The target is the transcriptional antiterminator Rof from Acidithiobacillus.

Target sequence: MHSAYKPISCELHSALELAAMRRRPARLHMTDGSWQDGIILDVWTEQGREWLCLRRLDGDVEIDLTHIQQVQENTAS

Starting nanobody, numbered sequentially along the chain: QVQLQESGGGLVQPGGSLRLSCAASGSISSLLLVGWYRQPPGKQREWVATIWLNGILEYADSVKGRFAISRDNAKNTVYLQMNDLKPEDTAVYYCNAWGGSIDSWGQGTQVTVSS

A model of the two together, with the target as the first chain:
């Protein structure tokens, strides 16, 4: 198993940025099989790694984007 | 399963007030959040306000100080009190209930602010 940094797909990254811009609630399916529910406040790059800030009921948490398998955001048009 | 129905929209003059209601067919006390969104004519739907399960309130900058979101759990209803209304507030207003596997929208209520 490699420890080298492997960025997420452009498709997933764009979905996360859109969710943050829209301030829609989102469910993040994490690579460990868990879920994280909240509102994505910001997405950024720091020292070659990508991060987001997720506002959860119990506080804000910073998440490494590589720990996210999928984002679920339902926006009716 | 939660079904939502918005009401309270209408025609009002600038500076006026309206109170929107979002009535739920099921309990909203276990949902993570309920939000109000609006779609102005010819524009994309935009976020307005959110009330969290623990009572935290958030507002878009354009409505801070003029709008107030609140919840009555006994009536399974979320309210949006809109004061000092402006023509720019003209839109169809939607509520959204979200939590766990629930992501429910109402059909919307029209708010028109016109002299």
């Amino acid at each position: 198993m490699h420890s080298a940094y492997k960025p997420i797909s452009c498709e997933l990254h764009s979905a996360l940025e859109l969710a943050a811009m829209r301030r829609r609630p989102a469910r993040l399916h994490m690579t460990d099989g868990s879920w994280q529910d909240g509102i994505i406040l910001d997405v950024w790059t720091e020292q070659g790694r990508e991060w987001l800030c997720l506002r959860r009921l119990d506080g804000d948490v910073e998440i490494d984007l590589t720990h996210i398998q999928q984002v679920q955001e339902n926006t009716a048009s | 399963q939660v079904q939502l129905q918005e009401s309270g929209g209408g025609l009002v003059q600038p500076g006026g007030s309206l109170r929107l209601s979002c009535a739920a067919s099921g309990s909203i006390s276990s949902l993570l959040l309920v939000g109000w969104y609006r779609q102005p004519p010819g524009k994309q739907r935009e976020w307005v306000a959110t009330i969290w399960l623990n009572g935290i309130l958030e507002y878009a900058d354009s409505v801070k100080g003029r709008f107030a979101i609140s919840r009555d759990n006994a009536k399974n209803t979320v309210y949006l009190q809109m004061n000092d209304l402006k023509p720019e507030d003209t839109a169809v207003y939607y509520c959204n209930a979200w939590g766990g596997s629930i992501d429910s929208w109402g059909q919307g209520t029209q708010v028109t602010v016109s002299s």

Every structure and outcome here is a computed prediction, and none rests on a binding measurement.

Problem: Is predicted binding better after L53P+N96Q?

Solution: No, it is far worse. In the starting nanobody, L53 in CDR2 rests against target L57, and N96 in CDR3 hydrogen-bonds to target R24. The new design cannot be placed reliably on Rof. Proline may distort the loop, or glutamine may overreach, but we cannot separate the two.

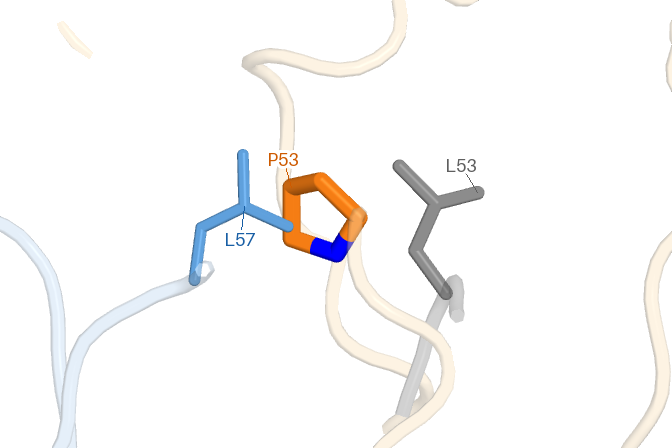
L53P near target L57, with the old side chain gray, the new one orange and the target's residues blue. In every panel, a dashed line is a polar contact in that particular model; the text counts only contacts that most of the models share.

Problem: Does D103E reduce the binder's predicted affinity?

Solution: Yes, it seems to fall sharply. D103 in CDR3 forms a salt bridge with target R24 and lies against target N74. Glutamate keeps the charge and adds one carbon, yet no dependable complex emerges. The contacts do not explain so large a loss.

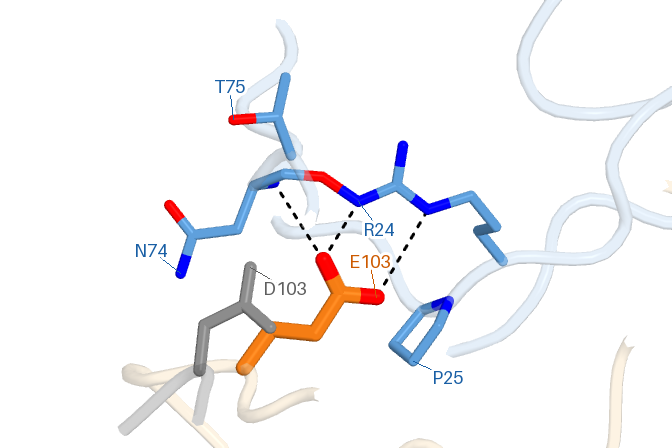
D103E with target R24, P25, N74 and T75.

Problem: Is S101D predicted to improve on the starting design?

Solution: Yes, and it becomes the current lead. S101 in CDR3 has no lasting contact, and aspartate only grazes target A76. Elsewhere, binder E58 in CDR2, already paired with target R55, gains a salt bridge to target R23. Extra negative charge may suit this arginine-rich surface, though the effect looks indirect.

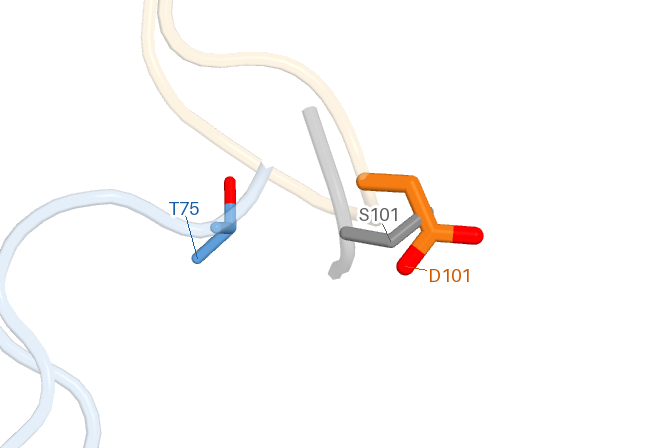
S101D beside target T75.

Problem: Is modelled binding better after W98F?

Solution: Not better; about the same. Either ring at this CDR3 position covers target P25, A26, R27 and D37, so the smaller one apparently suffices. The backbone of binder G100 gains a hydrogen bond to target R27, while binder E58 loses target R23 and binder N96 loses target R24. The lead keeps tryptophan.

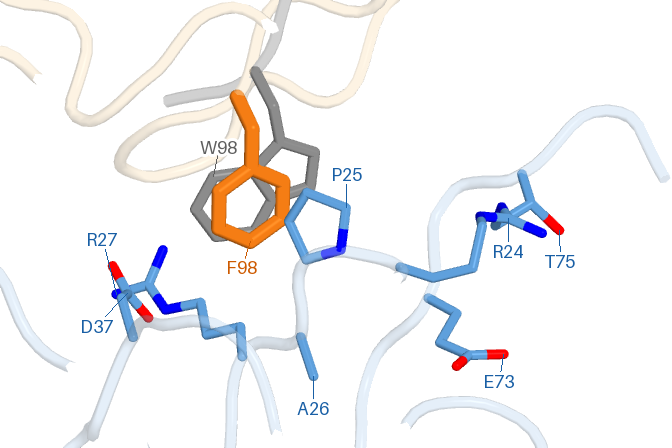
W98F with target P25, A26, R27, D37 and their neighbors.

Problem: Does L31M+E58D+I102E lower the expected affinity?

Solution: Yes, greatly, and the binder's placement becomes uncertain. L31 in CDR1 and I102 in CDR3 have no stable contacts in the lead, whereas E58 bridges target R23 and R55. The shorter aspartate may not reach them, although the other substitutions could also contribute.

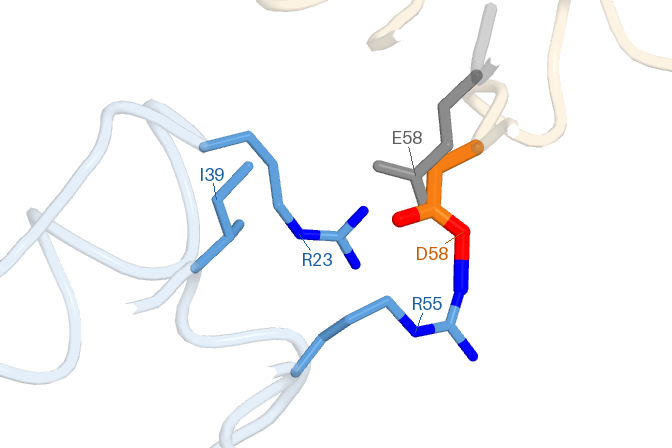
E58D with target R23, I39 and R55.

Problem: Would you expect L32Q+N54S+W98P to improve on the current lead?

Solution: No, the prediction is a long step backward, with no trustworthy complex. Binder L32 in CDR1 lies against target D37 and L57, and binder N54 in CDR2 touches target L57 and hydrogen-bonds to its backbone. Glutamine adds polarity, serine shortens the reach, and proline removes the ring covering target P25 to R27. Any of these could hurt.

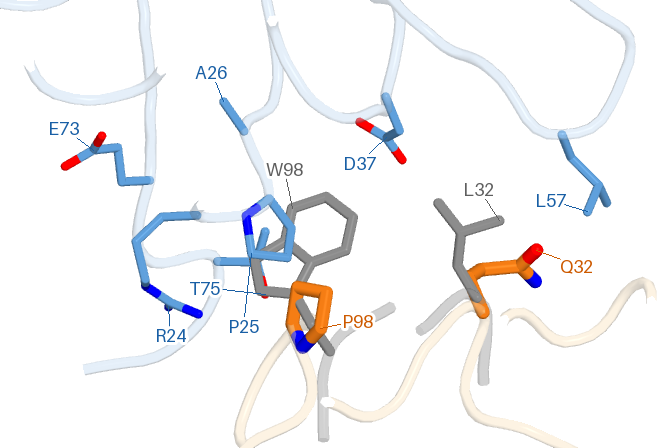
W98P and L32Q, overlaid on the earlier design's pose, with target residues including P25, A26, D37 and L57.

Problem: Is predicted binding better after L33I+E58Y+I102V?

Solution: No, it is much worse, and no clear binding arrangement survives. Binder L33 in CDR1 sits against target P25 and I39, where isoleucine's earlier branch may fit poorly. Tyrosine at binder position 58 cannot form salt bridges with target R23 and R55. Both are plausible causes, and I102V, though away from the contacts, is not cleared.

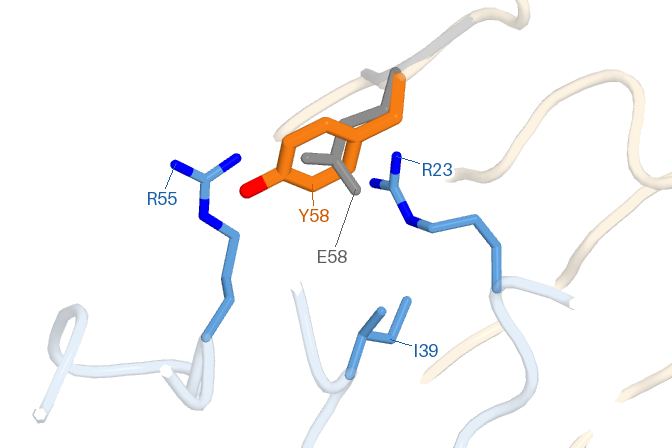
E58Y, overlaid on the earlier design's pose, with target R23, I39 and R55.

Problem: Does W98F+D103E reduce the predicted affinity?

Solution: No, affinity seems to increase, and both substitutions enter the current lead. Binder F98 keeps tryptophan's contacts. Binder E103 keeps the salt bridge to target R24 and adds a hydrogen bond to the backbone of target N74. As with W98F alone, binder G100 bonds to target R27 and binder N96 lets go of target R24.

Recall that W98F alone is neutral and D103E does badly in the starting design. Glutamate's extra reach apparently pays only in the right surroundings, here a loop carrying F98 and D101.

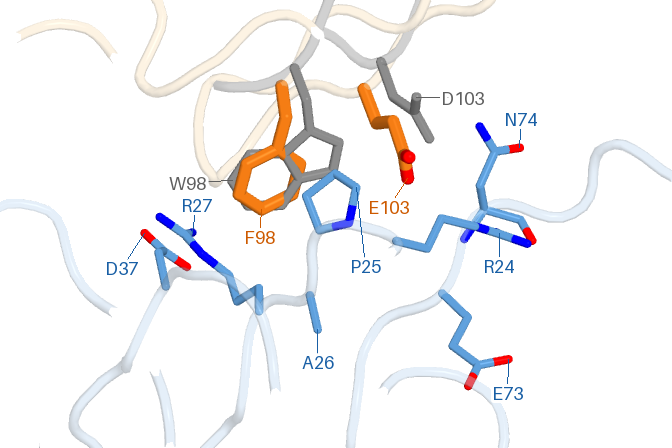
W98F and D103E with target residues including R24, P25, R27, D37 and N74.

Problem: Is E103F predicted to improve on the current lead?

Solution: No, it is a step backward. The ring touches target P25, R27, E73 and N74, but gives up the salt bridge to target R24 and the hydrogen bond to target N74. Binder G100 loses its bond to target R27, and binder R45 in the framework now lies near the like charge of target R24. Added packing seems a poor trade for an acid here.

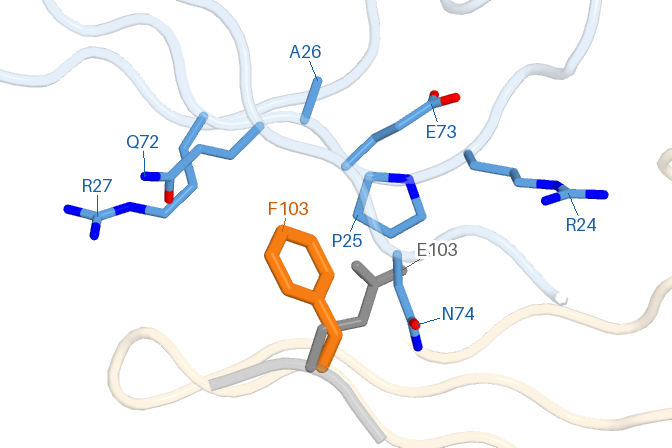
E103F with target residues including R24, P25, R27, E73 and N74.

Problem: Is computed binding better after L53I?

Solution: Not better; essentially unchanged, so the lead stays. Both hydrophobic side chains meet target L57, which seems to accept either shape. The links from binder E58 to target R23 and from binder G100 to target R27 disappear without evident cost.

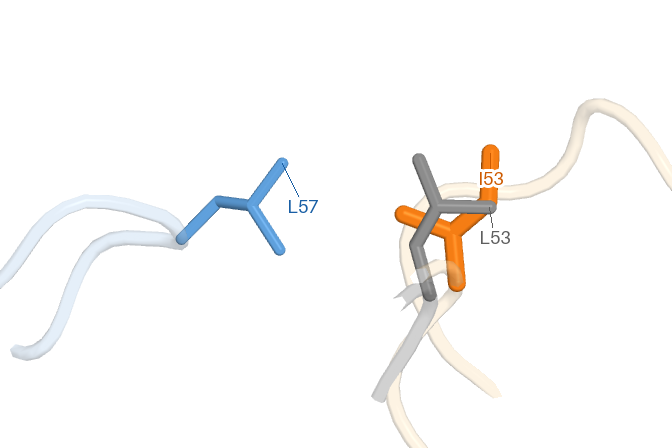
L53I beside target L57.

Problem: Does F98I reduce the modelled affinity?

Solution: Yes, it seems to drop steeply, leaving the complex poorly defined. Binder F98 spreads over target P25, A26, R27 and D37, as tryptophan does. Isoleucine is hydrophobic too, so this lone substitution suggests that the patch needs a broad, flat ring.

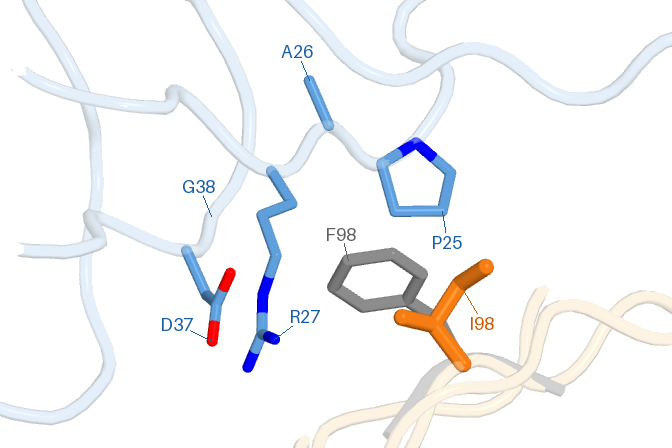
F98I, overlaid on the earlier design's pose, with target P25, A26, R27, D37 and G38.

Problem: Is L33I+L53I+F98M expected to improve on the current lead?

Solution: No, it falls far behind, with no credible placement on Rof. L53I alone is tolerated, so suspicion turns to the others. Methionine removes the binder's ring from target P25 to R27, and L33I reshapes the neighboring contact with target P25 and I39.

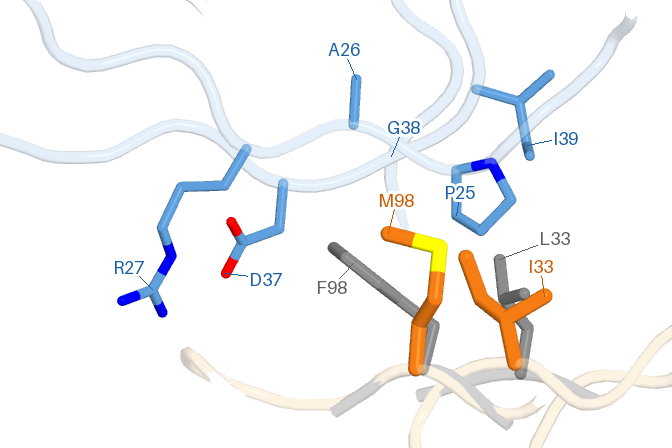
F98M and L33I, overlaid on the earlier design's pose, with target residues including P25, R27, D37 and I39.

Problem: Is predicted binding better after L53I+I56N+D101G?

Solution: Better, yes, and all three pass into the current lead. Binder I53 still meets target L57, and binder position 56 in CDR2 makes no lasting contact either way. Where binder D101 only brushes target R27 and Q72, glycine forms a backbone hydrogen bond to Q72, and binder E103 now also rests on target P25. Glycine's flexibility may let the loop settle, but the substitution is not tested alone.

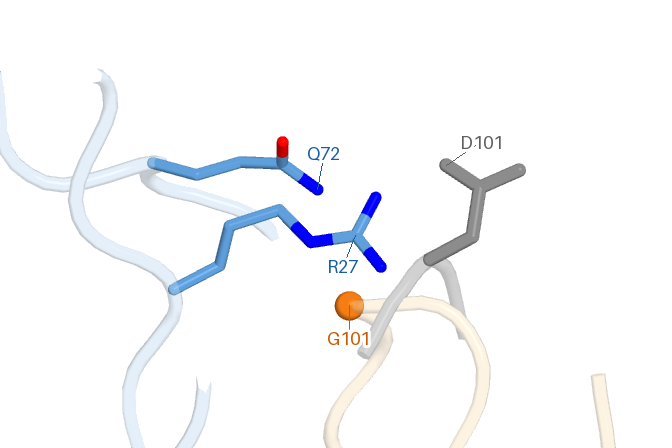
D101G with target R27 and Q72.

Problem: Does N54V lower the predicted affinity?

Solution: Yes, by a wide margin, and the binding geometry is no longer clear. In the lead, binder N54 simply lies against target L57, so a hydrophobic replacement sounds reasonable. That contact does not explain the loss. Perhaps the CDR2 turn needs a backbone shape that asparagine adopts more easily than valine.

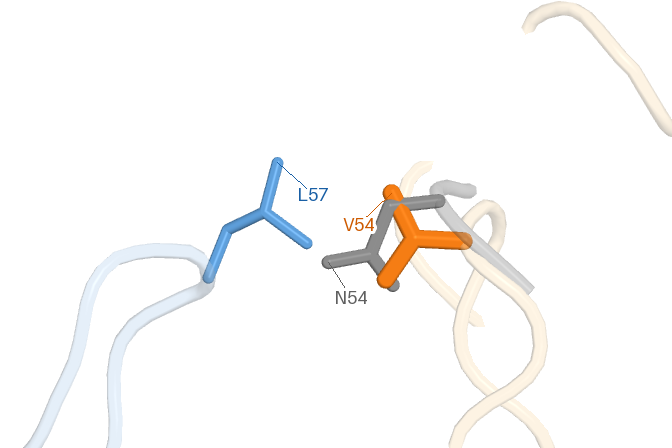
N54V beside target L57.

Problem: Is L33V+N54T+S104G predicted to improve on the current lead?

Solution: No, it is a major setback, without a convincing complex. Valine shortens the binder's reach toward target P25 and I39. Threonine, branched like valine, may strain the turn beside target L57. Binder S104 in CDR3 only skims target A76, though glycine could loosen the loop. The blame cannot be assigned.

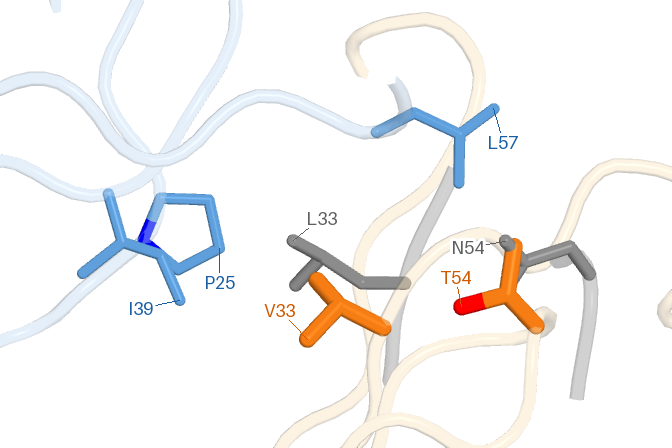
L33V and N54T with target P25, I39 and L57.

Problem: Is modelled binding better after W52Y+E58Q+I102R?

Solution: No, it is far worse, and the binder finds no settled position. Its W52 in CDR2 spans target I39, R55, R56 and L57, which tyrosine may cover less fully. Glutamine removes the charge paired with target R23 and R55, and arginine brings positive charge toward an already positive surface. Each could contribute.

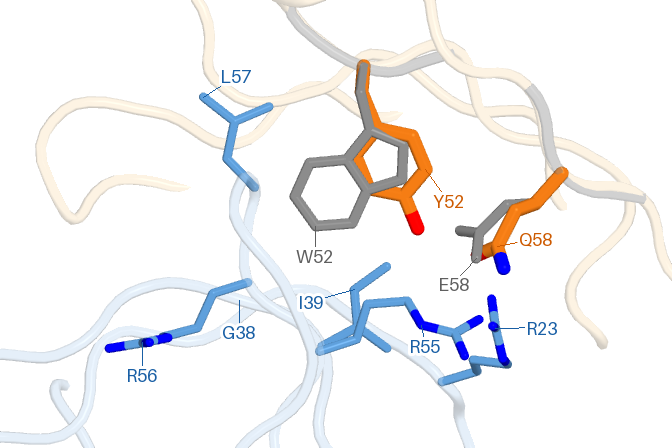
W52Y and E58Q, overlaid on the earlier design's pose, with target residues including R23, I39, R55 and L57.

The best design overall carries L53I+I56N+W98F+S101G+D103E relative to the start. It is predicted to bind far better, and its interface is modelled with confidence.

Final sequence: QVQLQESGGGLVQPGGSLRLSCAASGSISSLLLVGWYRQPPGKQREWVATIWINGNLEYADSVKGRFAISRDNAKNTVYLQMNDLKPEDTAVYYCNAFGGGIESWGQGTQVTVSS

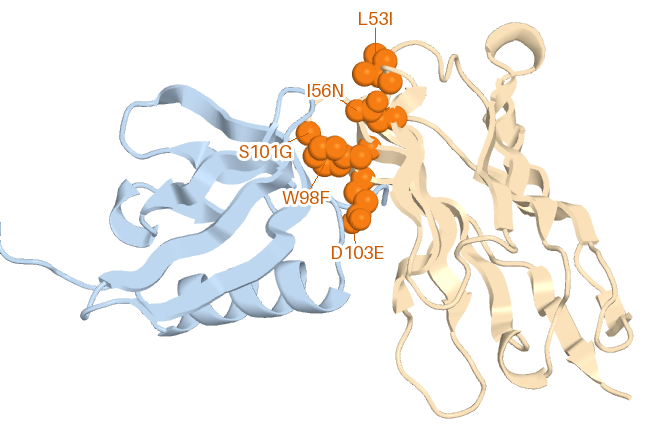
The whole final complex, with the target pale blue, the binder pale orange and side chains that differ from the start as orange spheres.

What, then, does Rof want from a binder? The predictions favor acids facing its arginines: binder E58 for target R23 and R55, and binder E103 for target R24, the latter in a loop that also carries F98. They favor an aromatic ring at binder position 98 over target P25 to R27 and D37. Binder position 53 takes leucine or isoleucine against target L57, and glycine at 101 accompanies a backbone bond to target Q72.

The best design also retains its L32, L33 and W52 around target P25, I39 and L57, although these are changed only in combination, as is E58. Its framework residues Y37, W47 and W105, never varied, lie against target R23 and R24. The predictions argue against a nonaromatic side chain at binder position 98, against replacing N54, especially with valine, and against trading the acid at 103 for hydrophobic bulk.